Interviewer: The target is a fibronectin type-III domain of human oncostatin-M-specific receptor subunit beta.

Target sequence: PSDNPHVLVDTLTSHSFTLSWKDYSTESQPGFIQGYHVYLKSKARQCHPRFEKAVLSDGSECCKYKIDNPEEKALIVDNLKPESFYEFFITPFTSAGEGPSATFTKVTTPDE

Starting minibinder: NHVSLLPKRTRRGGRLFFQVTFRNYIYVFSPRKGRRRLRMIRRDILEDLRAGEITRAEARRALRELREIARIVRAAERAEAQ

This is the structural model for those sequences.
């Protein structure tokens, strides 16, 4: 895939947010989208249990969650601290590989 | 590639929150924390201008939009203080 979906932040509390994105629509991509990778950064040393440590192309560490279902275009991220920054991006993948890294979206959780 | 502040308000359990989107930043805050967050948004706009990520015209427009948002946020802050 050659681009990344536009991501919305929905259902926000001081301790969680829901990410959602729209259909990935470029016709130039080989194969069909099989799913999505969600990359997440925070100050925590350990990733959330459902996330795995990953290394980006620039050598930096982050946490990665695989969604192996192209129809699943949302993810609830919970167990977050209030008034904290979290960074994420989503990229689709096919049998040919995943799409490019994107600029991280930076989200603040609200105060209690 | 347009640079605008996109404000949104929601209520959760009777509490009002603002969500402001600027480029790849999403700021979410209650009216009580509004002054601090609005200053952060202003700083980020100016940093993006200095870095060449937006033009002077885009920055000027974003700062005007921010001032309008600030009026709304301060009004909400006053209403909650009563």
């Amino acid at each position: 895939p050659s681009d990344n979906p536009h991501v919305l932040v929905d259902t926000l509390t001081s301790h969680s947010f829901t990410l959602s994105w729209k259909d990935y629509s470029t016709e130039s991509q080989p194969g069909f989208i099989q799913g999505y990778h969600v990359y997440l950064k925070s100050k925590a040393r350990q990733c959330h249990p459902r996330f795995e440590k990953a290394v980006l192309s620039d050598g930096s560490e982050c946490c990665k969650y695989k969604i192996d279902n192209p129809e699943e275009k949302a993810l609830i991220v919970d167990n977050l601290k209030p008034e904290s920054f979290y960074e994420f991006f989503i990229t689709p993948f096919t049998s040919a590989g995943e799409g490019p890294s994107a600029t991280f979206t930076k989200v603040t959780t609200p105060d209690e | 590639n347009h640079v605008s502040l996109l404000p949104k308000r929601t209520r959760r359990g009777g509490r009002l929150f603002f969500q402001v989107t600027f480029r790849n930043y999403i700021y979410v805050f209650s009216p009580r924390k509004g002054r601090r967050r609005l200053r952060m948004i202003r700083r980020d706009i100016l940093e993006d201008l200095r870095a060449g990520e937006i033009t002077r015209a885009e920055a000027r427009r974003a700062l005007r939009e921010l001032r309008e948002i600030a009026r709304i946020v301060r009004a909400a802050e006053r209403a909650e203080a009563q």

All structures and binding outcomes discussed here are computed predictions, not measurements.

How does the binder variant K8N/I26A/R32K compare with the starting design in affinity?

Designer: It is predicted to fall far short, with no reliable bound arrangement. The binder's I26, on its third strand, rests against target V9, T105 and V107 while its backbone pairs with K106 and T108. Alanine would remove much of that nonpolar contact. But binder R32 also has a salt bridge to target D111 at stake, and K8 grazes target D10, so no single swap takes the blame.

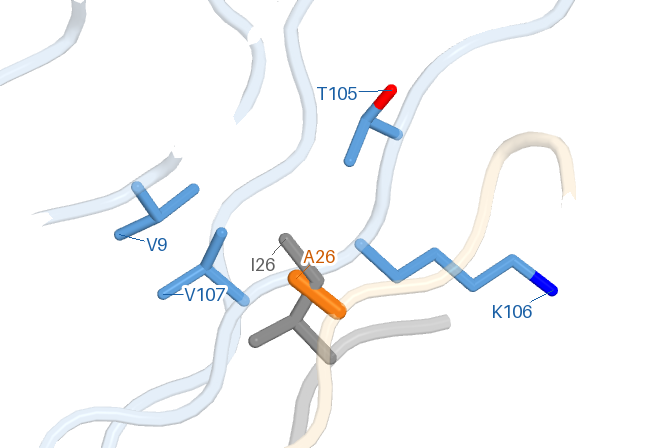
I26A beside target V9, T105, K106 and V107, with the old side chain gray, the new one orange and target residues blue. Here and below, any dashes link polar atoms that lie close in one sampled model; only those that persist from model to model count as bonds in the text.

Interviewer: Would R12N/F29I hurt how this binder sticks to the target?

Designer: No, it is predicted to help, and it becomes the running best. On the first strand, R12 gives up its hydrogen bond to the backbone of target L12, and on the third, F29's faint contact disappears. Neither replacement steadily touches the target. Binder R15 gains hydrogen bonds to target S14 and the D111 backbone, so the benefit may be indirect.

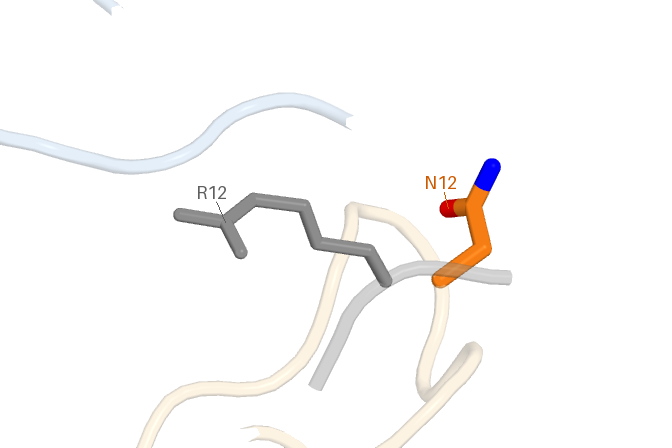
R12N, with the old binder laid onto the new pose and no target residue near enough to draw.

Interviewer: Rate Y25H as a modification to binding.

Designer: Very harmful, the prediction says. Y25, on the third strand, leans against target K106, and with histidine no dependable complex emerges. The smaller, more polar ring may support that strand less well in this particular sequence.

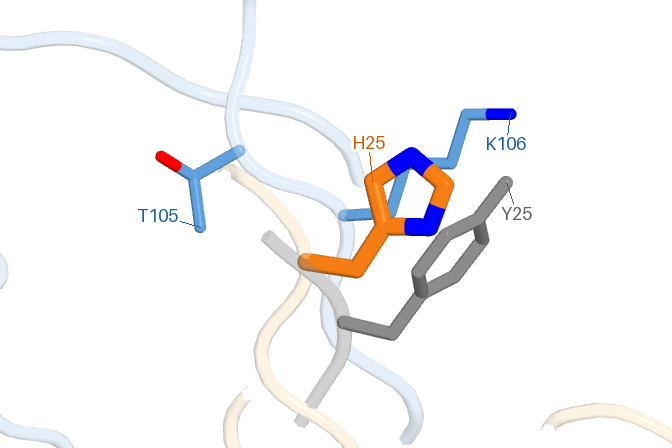
Y25H near target T105 and K106.

Interviewer: What is the expected affinity change for K8N/R37N?

Designer: A large decrease, leaving the binder's placement uncertain. In the running best, K8 on the first strand forms a salt bridge with target D10, and R37 on the first helix hydrogen-bonds to the backbone of target T109. Asparagine is shorter and uncharged, so it plausibly misses both partners, though the swaps cannot be judged separately.

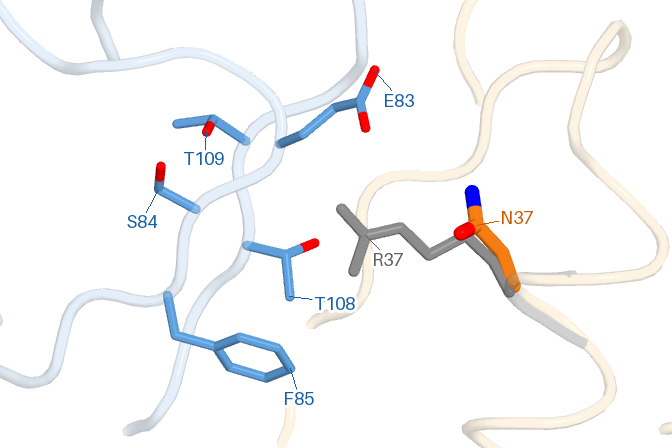
R37N laid onto the earlier design's pose, near target E83, F85, T108 and T109.

Interviewer: Is K33T expected to enhance or reduce affinity?

Designer: It is expected to enhance it, and the swap is carried forward. In the loop after the third strand, K33 forms a salt bridge with target E83. Threonine trades that for a hydrogen bond to target D111, while binder N24 gains contact with target T103. A short polar side chain seems enough for this acidic patch.

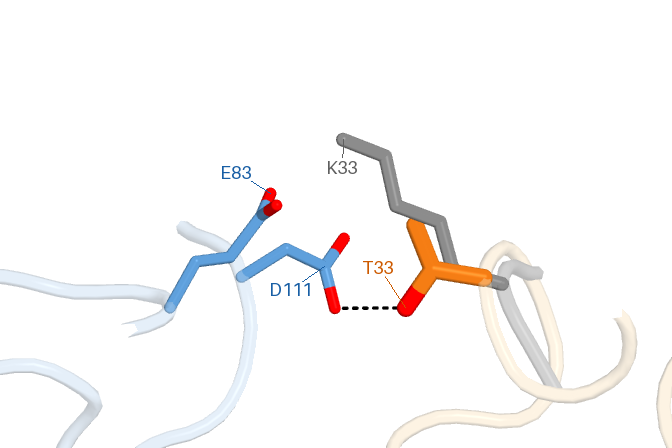
K33T with target E83 and D111.

Interviewer: Claim: Q19R/V28G is a better binder than the running best. Agree or disagree?

Designer: Agree, it is predicted to bind better, and both swaps stay. On the second strand, Q19 only brushes target V9, whereas arginine lies against it and hydrogen-bonds to its backbone. Glycine loses V28's contacts with target T11 and P110 but pairs backbone to backbone with T108. Having no side chain may let the third strand settle closer, although either swap could supply the gain. It comes despite lost salt bridges from binder K8 and R15.

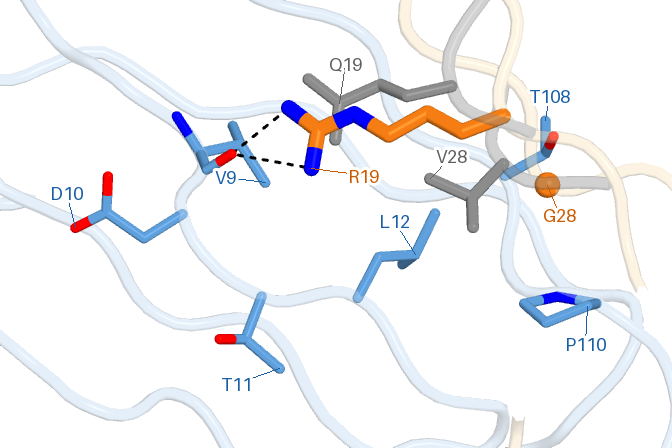
V28G and Q19R near target V9, T11, T108 and P110.

Interviewer: How does Y25H/A51E compare with the running best in affinity?

Designer: It falls short in the prediction. Histidine keeps the contact with target K106, adds F85 and V107, and hydrogen-bonds to T108. Binder position 51, on the first helix, has no lasting target contact either way. Elsewhere, binder N24, S30 and T33 lose interactions with target T103, D111 and E83 respectively, which may outweigh the local gains.

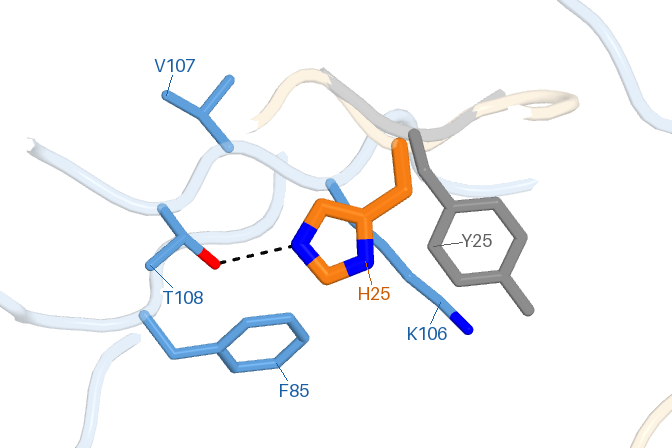
Y25H among target F85, K106, V107 and T108.

Interviewer: Would T33R weaken the binder's hold?

Designer: No, no real effect is predicted, so threonine stays. In this running best it hydrogen-bonds to target E83, while arginine forms salt bridges with both E83 and D111. The cost of ordering a long side chain and stripping water from the charges may cancel their attraction.

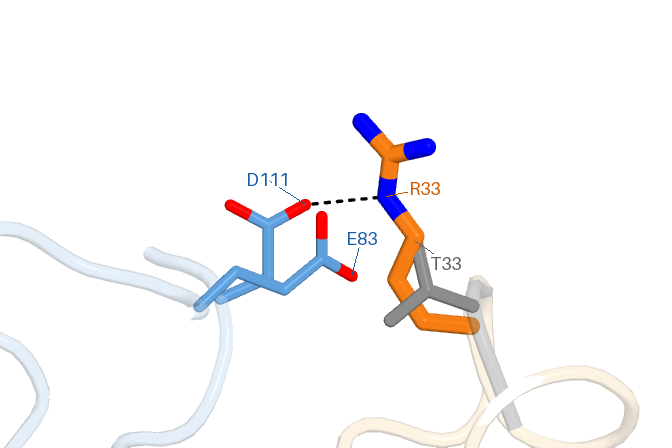
T33R beside target E83 and D111.

Interviewer: How would you rate N12R/Y25H for binding?

Designer: Harmful, going by the prediction. Arginine stays against target T13 but loses N12's hydrogen bond to target S14. Histidine again reaches beyond target K106 to F85, V107 and T108. Meanwhile binder F17 leaves target L12, N24 leaves T103, and S30 loses its bond to the D111 backbone. Those scattered losses may explain the decline.

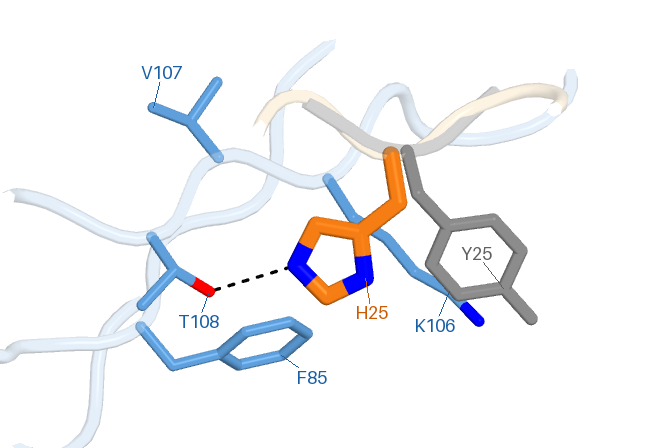
Y25H facing target F85, K106, V107 and T108.

Interviewer: What affinity change is expected for N12R/Y25H/I29F?

Designer: A predicted increase, making this the running best. It differs from the previous variant only by I29F, so phenylalanine tips the balance in this setting. Its ring merely skims target P110 and D111, which hardly explains that. It may instead position its neighbours: binder R12 now bonds to the backbone of target L12, and target D111 gains a salt bridge from R15 and new hydrogen bonds from S30. H25 makes the same contacts as in the previous variant.

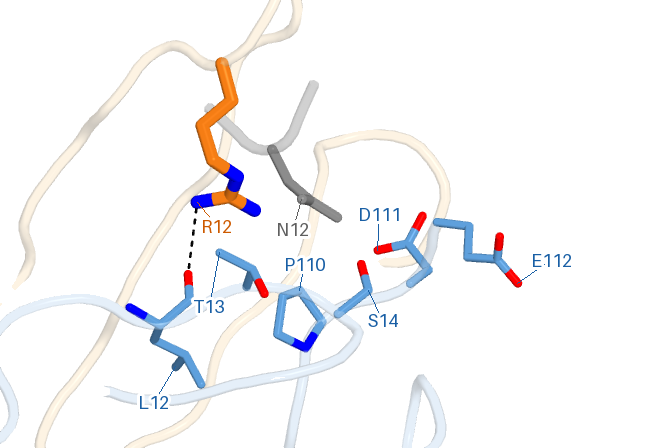
N12R near target L12, T13, S14 and D111.

Interviewer: Should G28W enhance affinity or reduce it?

Designer: It is expected to reduce it sharply. Tryptophan keeps the backbone pairing with target T108 and adds contact with T11 and P110, while binder R19 stops resting against target V9. The contacts alone don't explain so large a drop, but a bulky ring may strain the fit between the paired strands.

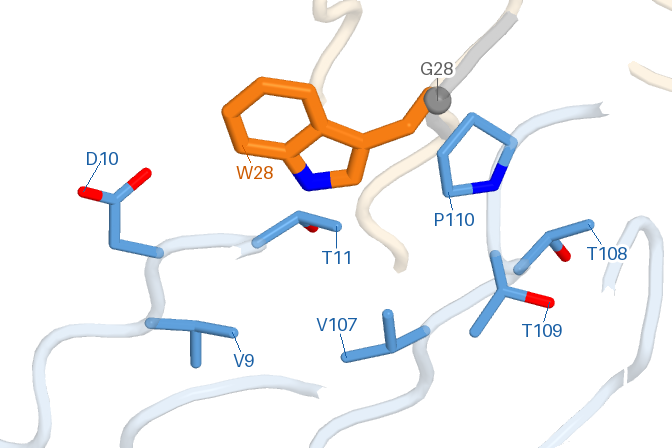
G28W among target V9, T11, T108 and P110.

Interviewer: Claim: G28V/F29I binds better than the running best. Do you agree?

Designer: I disagree; it is predicted to bind far worse, with no trustworthy docking. It adds a side chain where G28 pairs with target T108 and removes the ring near target P110 and D111. Valine and isoleucine sit together here in an earlier running best, so their effect apparently depends on the surrounding sequence.

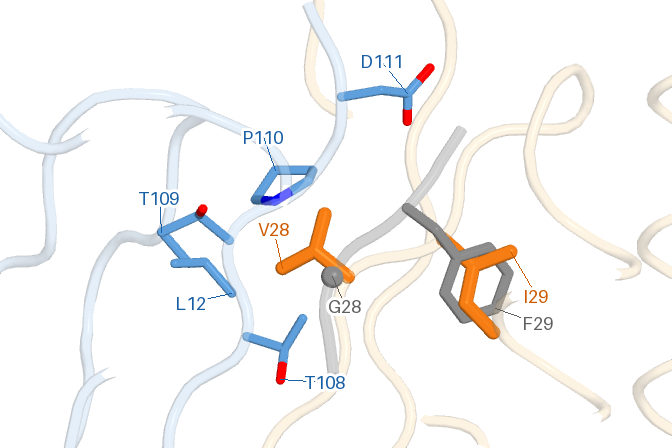
G28V and F29I laid onto the earlier design's pose, near target L12, T108, P110 and D111.

Interviewer: How does the affinity of G28M/F29M compare with that of the running best?

Designer: Its computed affinity falls far below, again without a credible complex. Methionine is flexible and unbranched, yet it still adds bulk beside target T108 and cannot reproduce F29's flat ring. Either change could be responsible.

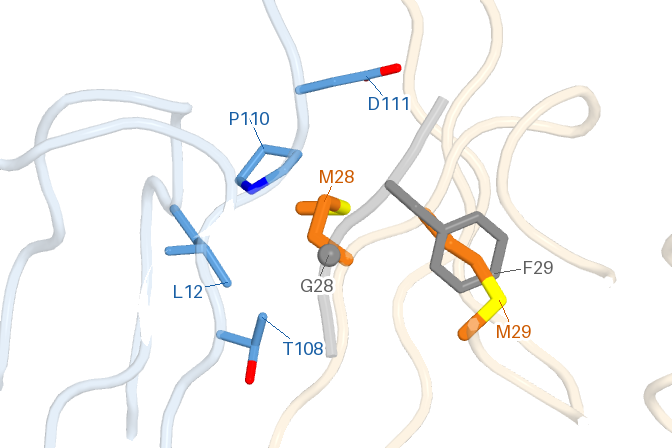
G28M and F29M near target L12, T108, P110 and D111.

Interviewer: Would N24T/I26L hurt binding?

Designer: Yes, it's predicted to hurt badly, and no convincing placement remains. N24, in the loop before the third strand, hydrogen-bonds to the backbone of target F104 and K106. I26 continues the pairing and touches target V9. Threonine lacks asparagine's amide, and leucine branches differently and favors strands less than isoleucine, so either might unsettle this stretch.

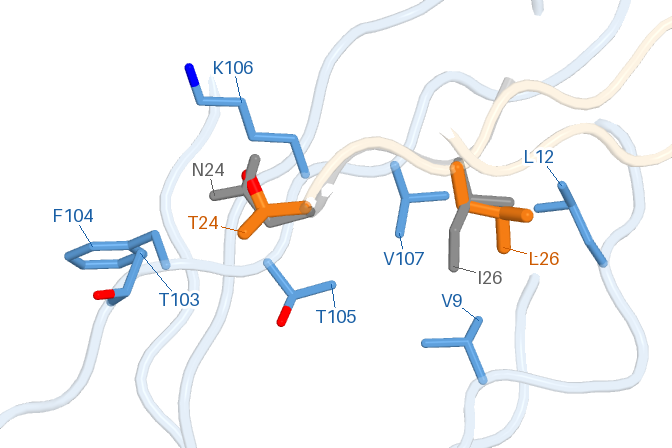
I26L and N24T beside target V9, F104, K106 and V107.

Interviewer: Rate P7L/H25Y for its effect on binding.

Designer: Neutral, as modelled, so the running best stands. Position 7, on the first strand, has no persistent target contact with either residue. Tyrosine keeps only target K106 among histidine's partners, but binder N24 picks up target T103, and I26 picks up T105 and V107. The two arrangements seem to be an even trade.

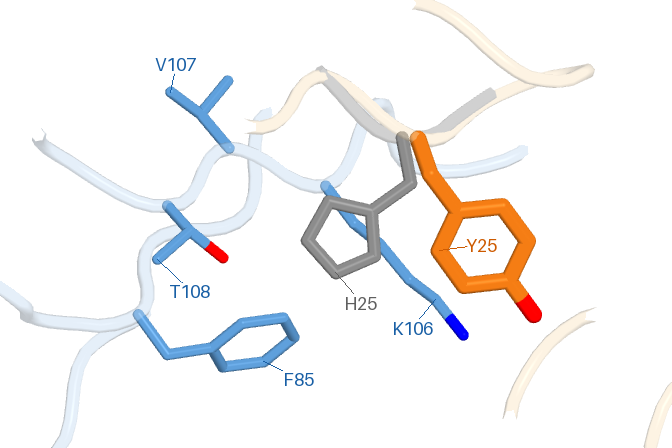
H25Y with target F85, K106, V107 and T108.

Interviewer: What is the expected change in affinity for G28V/T33R?

Designer: A decrease. Valine keeps the pairing with target T108 and touches L12 and P110, but binder R19 no longer nestles against target V9, as with tryptophan. Arginine exchanges T33's hydrogen bond to target D111 for a salt bridge with E83. Since T33R alone is neutral in an earlier background, valine is the likelier cause.

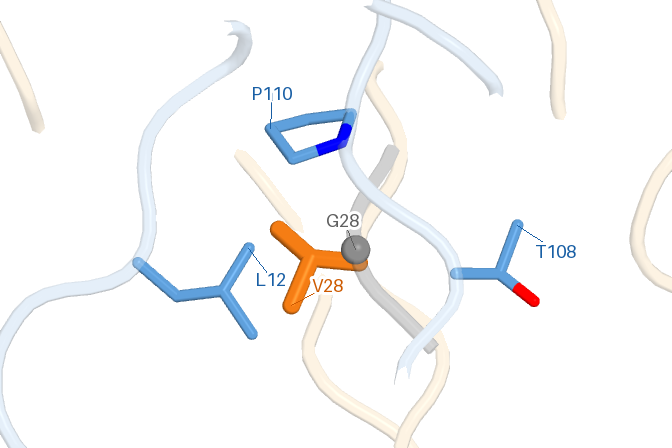
G28V near target L12, T108 and P110.

Interviewer: Is G28A/F29V/R37Q expected to be affinity-enhancing or affinity-reducing?

Designer: Expected to be reducing, so it isn't kept. Alanine meets target T109 and P110, valine loses F29's light contact, and glutamine adds a hydrogen bond to target T108, which R37 simply touches. However, binder R12 loses its bond to the backbone of target L12, and N24 loses its bonds to F104 and K106. That suggests a shifted interface, with no one swap isolated as the cause.

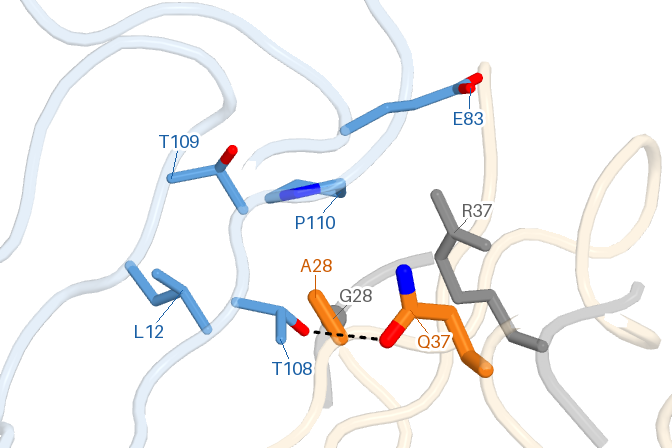
G28A and R37Q near target E83, T108, T109 and P110.

Interviewer: Which design comes out best overall?

Designer: The one produced by N12R/Y25H/I29F, which is predicted to bind far better than the start. With positions 12 and 29 restored, its net swaps are Q19R/Y25H/V28G/K33T.

Final sequence: NHVSLLPKRTRRGGRLFFRVTFRNHIYGFSPRTGRRRLRMIRRDILEDLRAGEITRAEARRALRELREIARIVRAAERAEAQ

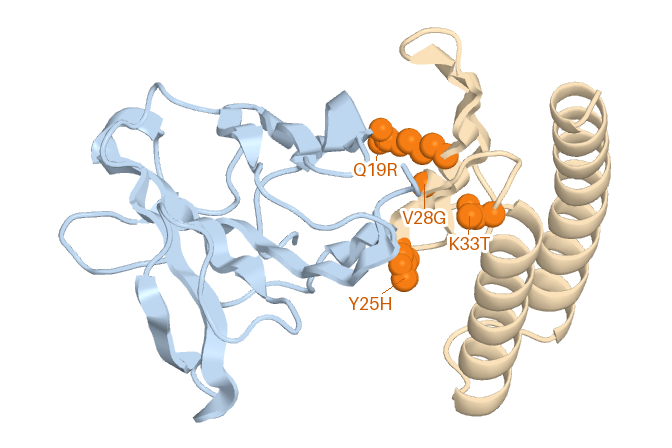
The whole final complex, with the target pale blue, the binder pale orange and side chains that differ from the start as orange spheres.

Interviewer: What does this target want from a binder?

Designer: The predictions favor backbone pairing with target K106 and T108, carried by binder N24, I26 and G28. That stretch does best with an amide at 24, a branched nonpolar side chain at 26 and no side chain at 28. Position 25 takes histidine or tyrosine in the final setting, though histidine fares worse in every variant that pairs it with I29. The aromatic F29 appears to help indirectly.

Around that core, they favor long hydrogen-bond donors, R12 and R19, reaching the backbone of target L12 and V9, with binder F17 against target P110 and R37 against T108. The target's acidic D111 is met by positive or hydroxyl-bearing side chains: binder R15, S30, R32 and T33. Extra salt bridges from position 33 bring no predicted gain.

They disfavor bulk at 28, and variants replacing N24, I26 or R37 all fare worse, though always alongside other swaps. Added local contact is a poor guide here, since it often comes with losses elsewhere along the interface.